# Mutating an antibody Fv against a Halococcus phage repressor protein

The surface covered by this Fv centred on a loop of the Halococcus phage repressor protein, where an aspartate sat close to a tyrosine and a tryptophan. Neighbouring helices and a strand completed the patch, mixing charged and polar side chains with hydrophobic ones.

Target sequence: MDYPILQFLADLDGYWIKPASMCLNLPYGRQAVASHCATLAEHGLVERHTDVAAYRIVEKGRAYLQNELSVEDLRETSDENDKDEDEDGDESG

Starting Fv: VH: QVQLQETGGGLVQPGASMKLSCKASGFTFSYYAMYWVRQRPGQGLEWVAWIGSSNGRTDYNDKVKGRATITRDTSSNTAYLQMSSLTSEDTAVYYCARLTGEEHYWGQGTTVTVSS VL: DIVLTQTPLTLPVSPGQRATISCRASQSLYEDIVGILQWYQQKPGQPPKLLVYWVSNLASGVPARFSGSGSGTDFTLTIHPVEPEDFATYFCQQRQLYRLTFGGGTKLEIK

Computed backbone of the complex, before any changes:
């Protein structure tokens, strides 16, 4: 699910896209898309809009699509997770 | 720092074909979709074609579909637009552009003149 | 496809005055997508230059005298005060999936 969502966002970048709009163009349900987008944001592959539940790809997500990230690049190194989730992921250069 | 440079324009006869090139630098070319947009003399901007970043997907303005092909070569950081069966309505400045992301970049344009 | 209709086609103004350019979309642009409408400036012999992205955000280096606003089908670019270097043609632009549509342009002319 990660690659189809990320590729869709990469090719449509320039917009903030809601899961409702993504699921019209991807073979997934709205709740599944929303849950996956939140996970992608936790890993720093997409950014969530501050005011609405909408997403766009960031540079780390573009690198992920090209298989240019290592396991270390996917870890969340600068951020201490609040505890619960999380653990890995996030951005790296 | 980001630069896009179109080449391949010039004078062509009706019915001929053309191939335009867009050389990119200053960014990771394979990460971004690319556009071709044209502007007829004294007129507005018209989208011609789009190519996705890595999946080989393309889309075209209905006015050029069937006679236009957009391609890209990541090893040379170059996008291409081929068009056949040219008419005077194809006379325009052709721009390549990176319009995805928060920043938009346009080349300087290359002029194609189709004269009888 | 979505049609963008700009008014006026030609807008004569004097430096120091306020210019208001409208762009109307044939369908609502932002129901499930945020940041769909842009404004460009184009001077003769030059490529378009991005002024406003996502309806109301100024592009880097664009003076604060430019502002964008709007929602749904109606969008506006405002220039106040107009400066001599603002004499140019202005286009609105939107994207549906991969397809771009541009407004027909508004030529800002010095009166």
């Amino acid at each position: 699910m990660d690659y189809p969502i990320l590729q869709f966002l990469a090719d449509l970048d320039g917009y903030w896209i809601k899961p409702a709009s993504m699921c019209l163009n991807l073979p997934y349900g709205r709740q599944a898309v929303a849950s996956h987008c939140a996970t992608l944001a936790e890993h720093g592959l997409v950014e969530r809009h501050t005011d609405v539940a909408a997403y766009r790809i960031v540079e780390k997500g573009r690198a992920y699509l090209q298989n240019e990230l290592s396991v270390e690049d996917l870890r969340e190194t600068s951020d201490e997770n609040d505890k619960d989730e999380d653990e890995d992921g996030d951005e790296s250069g | 720092q980001v630069q896009l440079q179109e080449t391949g324009g010039g004078l062509v006869q009706p019915g001929a074909s053309m191939k335009l090139s867009c050389k990119a630098s200053g960014f990771t070319f394979s990460y971004y979709a690319m556009y071709w947009v044209r502007q007829r003399p004294g007129q507005g901007l018209e989208w011609v074609a789009w190519i996705g970043s890595s999946n080989g997907r393309t889309d075209y303005n209905d006015k050029v579909k069937g006679r236009a092909t957009i391609t890209r070569d990541t090893s040379s950081n170059t996008a291409y637009l081929q068009m056949s069966s040219l008419t005077s309505e194809d006379t325009a400045v052709y721009y390549c552009a990176r319009l995805t992301g928060e920043e938009h970049y346009w080349g300087q344009g290359t002029t194609v003149t189709v004269s009888s | 496809d979505i049609v963008l209709t700009q008014t006026p086609l030609t807008l004569p103004v004097s430096p120091g005055q306020r210019a208001t350019i409208s762009c109307r979309a044939s369908q609502s642009l932002y129901e499930d997508i945020v940041g769909i409408l842009q404004w460009y400036q184009q001077k003769p012999g030059q490529p378009p230059k991005l002024l406003v992205y996502w309806v109301s955000n100024l592009a880097s280096g664009v003076p604060a005298r430019f502002s964008g606003s709007g929602s749904g089908t109606d969008f506006t670019l405002t220039i106040h005060p107009v400066e001599p270097e603002d004499f140019a043609t202005y286009f609105c632009q939107q994207r549906q999936l991969y397809r771009l549509t541009f407004g027909g342009g508004t030529k800002l002319e010095i009166k």

All structures and binding outcomes here were predicted by computation, and none came from an assay. Binder residues are marked HC (heavy chain) or LC (light chain), and unmarked residues belong to the target. Numbering is sequential along each chain rather than following an antibody scheme.

In the starting model, CDR-H1 lay against the helix carrying E59, R62 and Q66, while CDR-H2 faced Q7 and D11. CDR-H3 and the light chain gathered around the stretch from L12 to W16. This design served as the first lead.

## Mutant 1: LC R95M

The model output for LC R95M was severely impaired binding to the target. In CDR-L3, the arginine had hydrogen-bonded to the backbone of L12 and D13 while resting against L12 and Y15. With methionine, the Fv could not be placed reliably on the target. Methionine is long and flexible but has no charge or side-chain donors, so the arginine's polar end was probably what mattered.

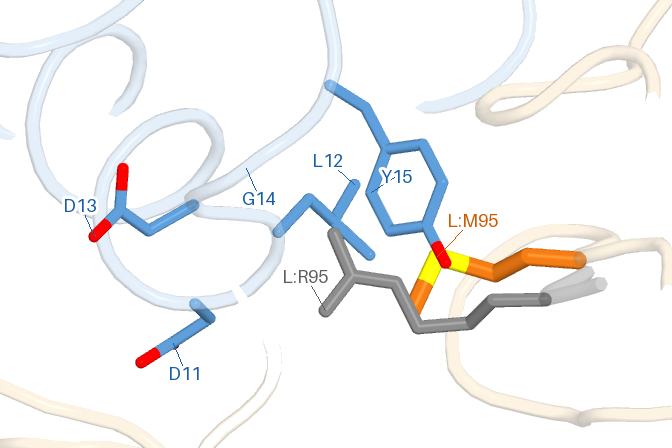
LC R95M, with the old side chain in gray, the new one in orange and target residues D11 to Y15 in blue. These views use one predicted model apiece and draw its polar contacts as dashes; the text goes by what most predictions agree on, which may be fewer bonds.

## Mutant 2: HC Y32L and HC S54D

Two mutations were made together, HC Y32L and HC S54D, and the predicted outcome was a decline in binding. The CDR-H1 tyrosine had hydrogen-bonded to E59 and leaned on R62, whereas leucine only grazed D13 and R62. In CDR-H2, aspartate still touched Q7 but lacked the serine's hydrogen bond. HC Y31 also lost its hydrogen bonds to R62 and E68 and its contact with A63. Either mutation could have been responsible, and neither was kept.

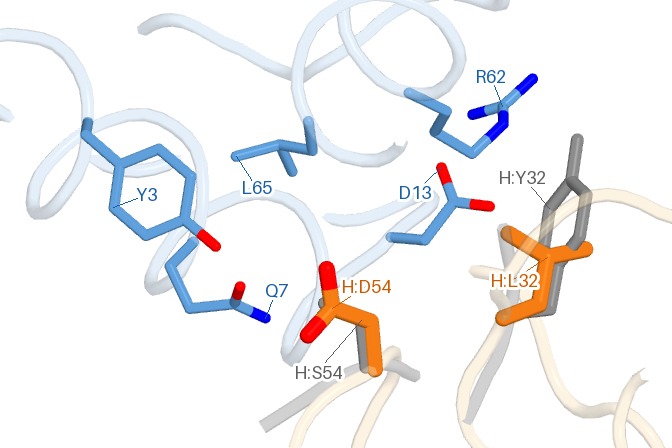
HC Y32L and HC S54D near target Q7, D13 and R62, with the old binder overlaid on the new pose.

## Mutant 3: HC Y31R

On a quick computational pass, HC Y31R seemed to hurt binding badly. This CDR-H1 tyrosine had spread across E59, R62, A63, Q66 and E68, hydrogen-bonding to E68 and, through its backbone, to R62. The mutant gave no trustworthy bound structure. Nearby glutamates might make arginine look attractive, but it plausibly fitted the helix less well than a ring and brought positive charge close to R62.

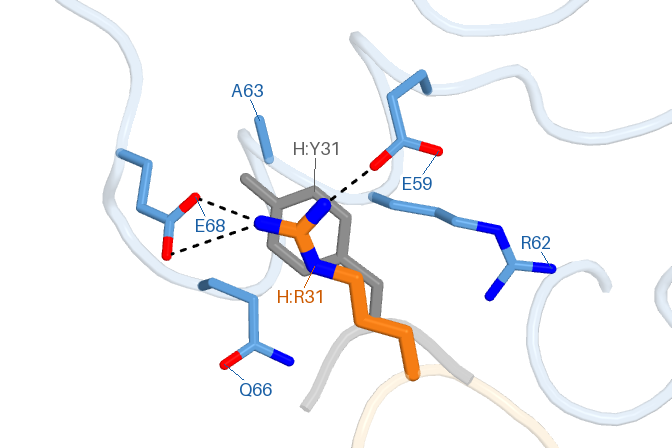
HC Y31R beside target E59, R62, A63, Q66 and E68.

## Mutant 4: HC G101A and LC I36F

Predicted binding strength for HC G101A with LC I36F seemed higher than for the current lead. In CDR-H3, glycine had only skimmed D13 and G14, while alanine made a backbone-to-backbone hydrogen bond with D13 and packed against Y15. In CDR-L1, phenylalanine touched Y15 less than isoleucine had. Elsewhere, LC W54 reached H49, LC L97 reached N25, and LC I33 left Y15.

The contacts suggested a closer fit of CDR-H3 to the target loop, but the two mutations were not tested separately. Both were carried forward.

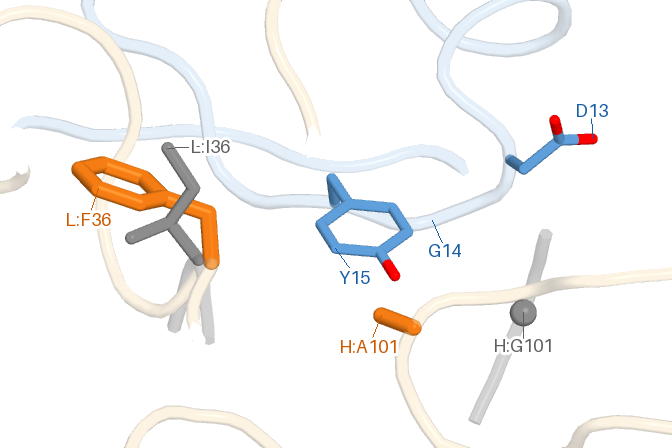
HC G101A and LC I36F near target D13, G14 and Y15, with the old binder overlaid on the new pose.

## Mutant 5: HC Y31S and LC V34I

For this binder, HC Y31S with LC V34I was predicted to hinder binding. Serine retained the backbone hydrogen bond to R62 but gave up the tyrosine's broad packing and its bond to E68. In CDR-L1, valine had made a backbone-to-backbone hydrogen bond with W16, and isoleucine found no lasting contact. A new bond from the HC S53 backbone to D11 apparently did not cover these losses, and the pair was dropped.

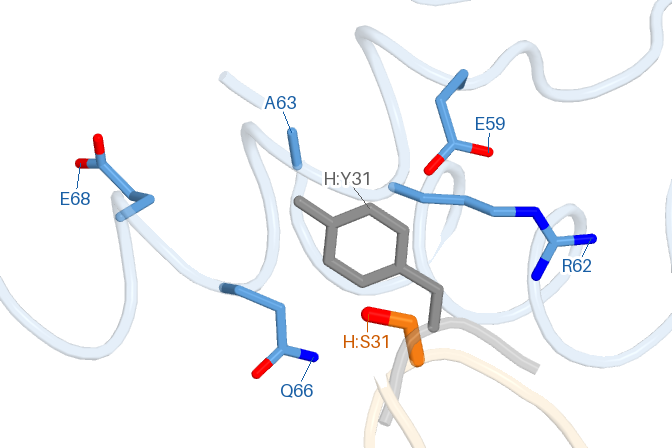
HC Y31S with target E59, R62, A63, Q66 and E68.

## Mutant 6: HC N55S

For HC N55S, the model returned improved binding to the target. The CDR-H2 asparagine had merely brushed Q7, whereas serine hydrogen-bonded to D11, as did the backbone of HC S53. The shorter side chain probably let this loop settle against the carboxylate. That seemed to outweigh losing the HC S54 bond to Q7, along with the packing of LC W54 on H49 and LC R95 on D13. This mutant became the current lead.

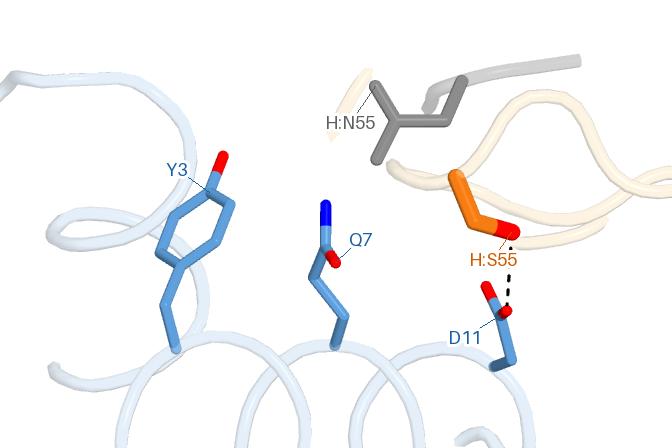
HC N55S near target Y3, Q7 and D11.

## Mutant 7: HC A33I

HC A33I was introduced, and the computed outcome was a steep decline in binding. The CDR-H1 alanine had been in marginal contact with D13, and with isoleucine no dependable complex emerged. A bulky, branched hydrophobe may have crowded the target loop while offering the aspartate no polar partner.

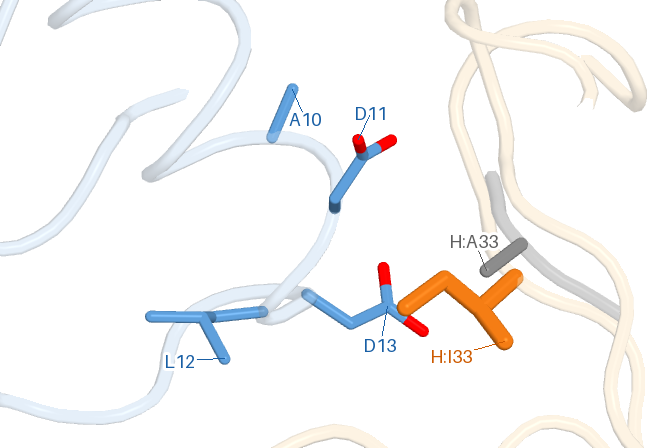
HC A33I beside target A10, D11, L12 and D13.

## Mutant 8: HC T100I

A quick look at the prediction for HC T100I suggested that it hurt binding greatly. Threonine and isoleucine both sat against D13 from CDR-H3, so the contacts did not explain the drop. One possibility was that a purely nonpolar neighbour made the aspartate more costly to bury. The threonine stayed.

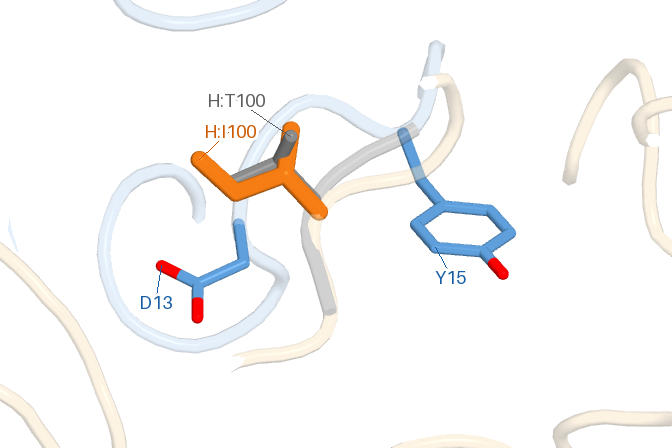
HC T100I with target D13 and Y15.

## Mutant 9: HC Y32W

Modelled binding strength for HC Y32W seemed lower than for the current lead. Tryptophan preserved the packing against R62 but lost the hydrogen bond to E59. Across the interface, LC Q38 gained a hydrogen bond to Y15, while LC V34 came away from L12 and Y15. As with leucine at this position, the missing tyrosine hydroxyl was a plausible cost.

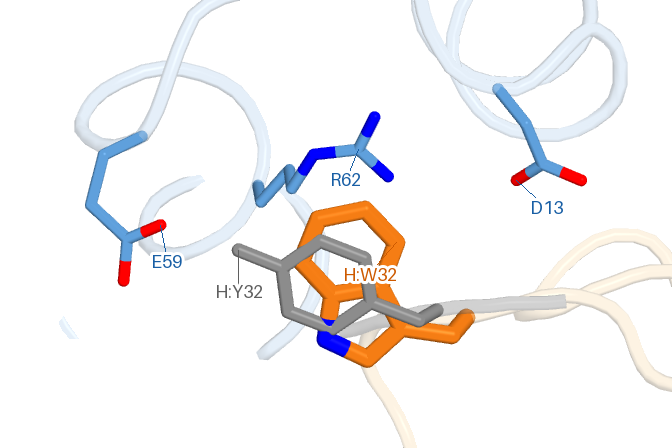
HC Y32W near target D13, E59 and R62.

## Mutant 10: LC I33E and LC L97P

In this Fv, LC I33E with LC L97P was predicted to hinder binding severely. The CDR-L1 isoleucine had only lightly touched S21, while the CDR-L3 leucine had rested on F8 and N25. No convincing bound arrangement was found for the mutant. Proline could have distorted the loop carrying LC R95, and glutamate added charge against an already acidic target, but their effects could not be separated.

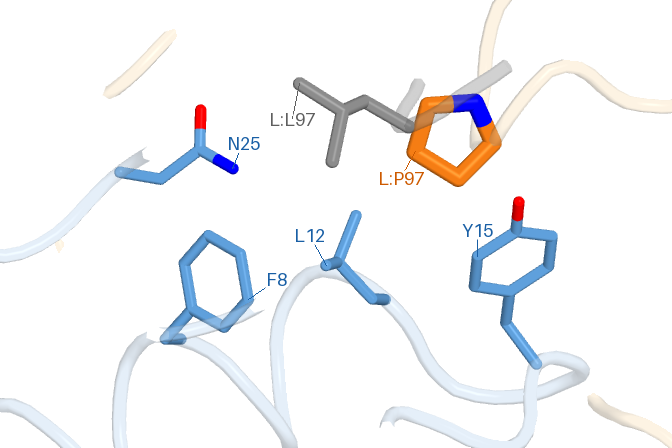
LC L97P with target F8, L12, Y15 and N25.

## Mutant 11: HC Y32D

The model's verdict on HC Y32D was greatly impaired binding. Where tyrosine had engaged E59 and R62, aspartate left the Fv's placement uncertain. It removed the ring and probably put a negative charge near D13 and E59, which could explain why it fared worse than tryptophan.

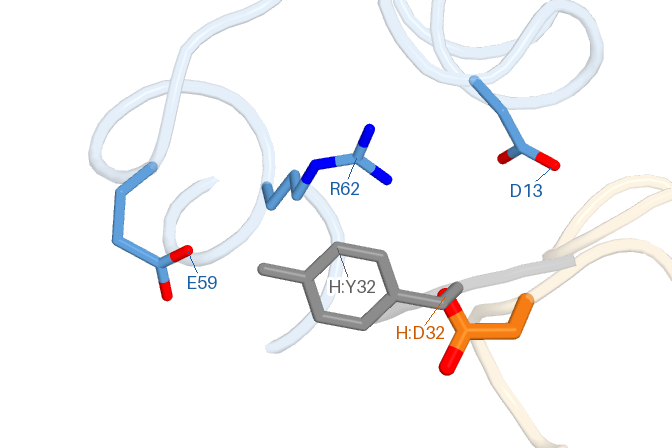
HC Y32D beside target D13, E59 and R62.

## Mutant 12: LC R95I

The binder received LC R95I, and predicted binding declined sharply. In the current lead, arginine hydrogen-bonded to the backbone of D11 and L12 and lay against L12 and Y15. Isoleucine kept only the Y15 contact. HC Y32 also lost its bond to E59 and LC V34 left L12, although HC Y32 gained packing on D13 and HC A101 on G14. Together with the methionine mutant, this suggested that hydrophobic bulk could not replace the guanidinium group.

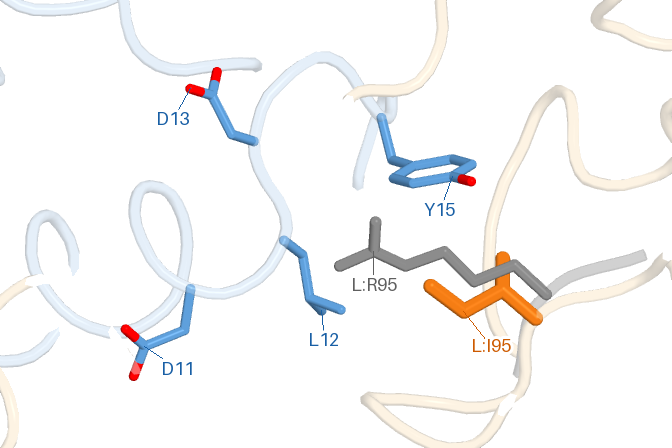
LC R95I among target D11, L12, D13 and Y15.

## Mutant 13: HC A33S

On a quick pass through the model, HC A33S seemed to help binding. Alanine had scarcely reached D13, but serine hydrogen-bonded to it through both backbone and side chain. HC A101 gained contact with G14 and LC R95 with D13, while LC V34 lost L12 and Y15. Set beside the isoleucine result, this pointed to a tight site suited to a small polar residue. The mutation joined the current lead.

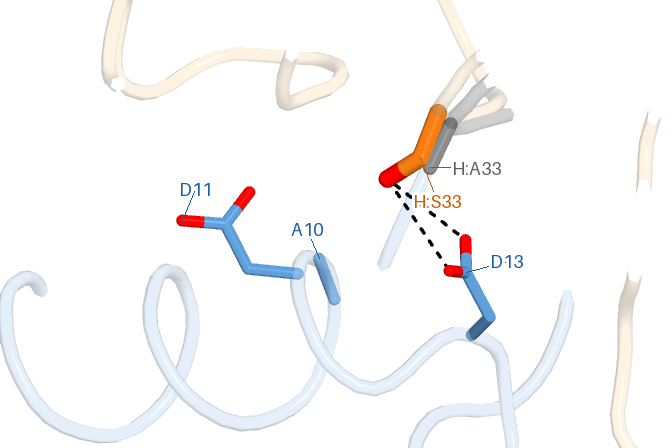
HC A33S near target A10, D11 and D13.

## Mutant 14: HC T100E and HC A101G

Computed binding strength for HC T100E with HC A101G seemed lower than for the current lead. Glutamate stayed against D13 and added a salt bridge to R62, and LC Q38 gained a hydrogen bond to Y15. Glycine kept the backbone bond to D13, which therefore did not require alanine, but lost the packing on G14 and Y15. That loss, repulsion between the glutamate and D13, or both may have outweighed the gains. Neither mutation was retained.

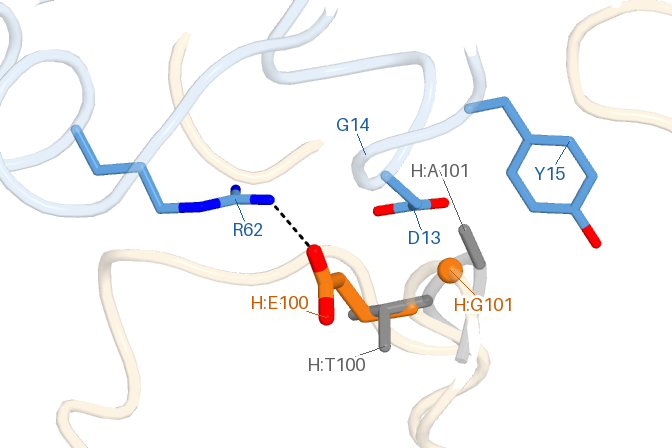
HC T100E and HC A101G with target D13, G14, Y15 and R62.

## Mutant 15: HC Y31F and LC Y98W

For this binder, HC Y31F with LC Y98W was predicted to be roughly binding-neutral. Phenylalanine covered E59, R62, A63 and Q66 just like the tyrosine, which by now no longer bonded to E68. In CDR-L3, tryptophan kept the contacts with D11 and L12 and added F8, while LC L97 shifted from N25 to L12. Both aromatic swaps appeared tolerated, though opposing effects could have cancelled. The current lead was unchanged.

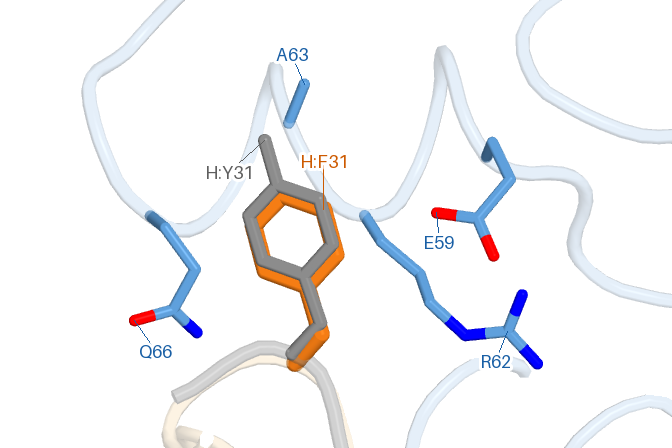
HC Y31F against target E59, R62, A63 and Q66.

## The resulting design

Mutant 13 was the best overall, carrying HC A33S, HC N55S, HC G101A and LC I36F. Its predicted binding was far better than that of the starting Fv, and its interface was modelled with confidence.

Final Fv: VH: QVQLQETGGGLVQPGASMKLSCKASGFTFSYYSMYWVRQRPGQGLEWVAWIGSSSGRTDYNDKVKGRATITRDTSSNTAYLQMSSLTSEDTAVYYCARLTAEEHYWGQGTTVTVSS VL: DIVLTQTPLTLPVSPGQRATISCRASQSLYEDIVGFLQWYQQKPGQPPKLLVYWVSNLASGVPARFSGSGSGTDFTLTIHPVEPEDFATYFCQQRQLYRLTFGGGTKLEIK

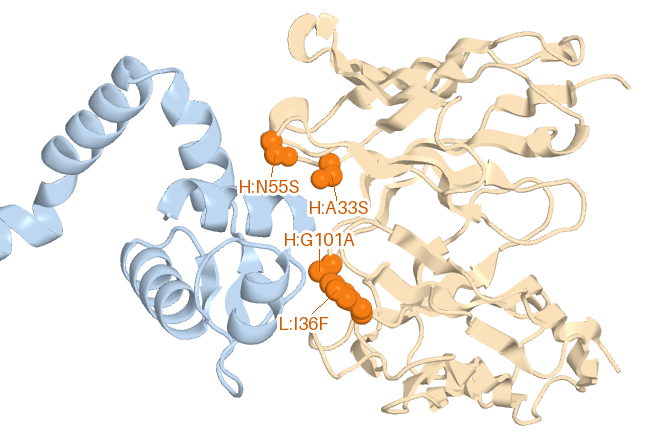
The whole final complex, with the target in pale blue, the binder in pale orange and the side chains that differ from the start as orange spheres.

## What this target wanted from a binder

The predictions favored hydrogen-bond donors around D11 and D13. Small serines suited HC 33 and HC 55, and threonine was preferred at HC 100. LC 95 called for arginine, which in the final model bonded to the D11 backbone and formed a salt bridge with D13. Alanine at HC 101 and phenylalanine at LC 36, favored as a pair, both ended up against Y15.

Along the helix bearing E59 and R62, the predictions favored an aromatic ring at HC 31 and tyrosine specifically at HC 32, where it could both pack and hydrogen-bond.

They argued against replacing LC R95 or HC T100 with hydrophobes, adding nonpolar bulk at HC 33, or stripping the rings from CDR-H1. Every mutant that added an acidic residue also lost predicted binding, as did the one with proline at LC 97, although of these only HC Y32D was tested alone.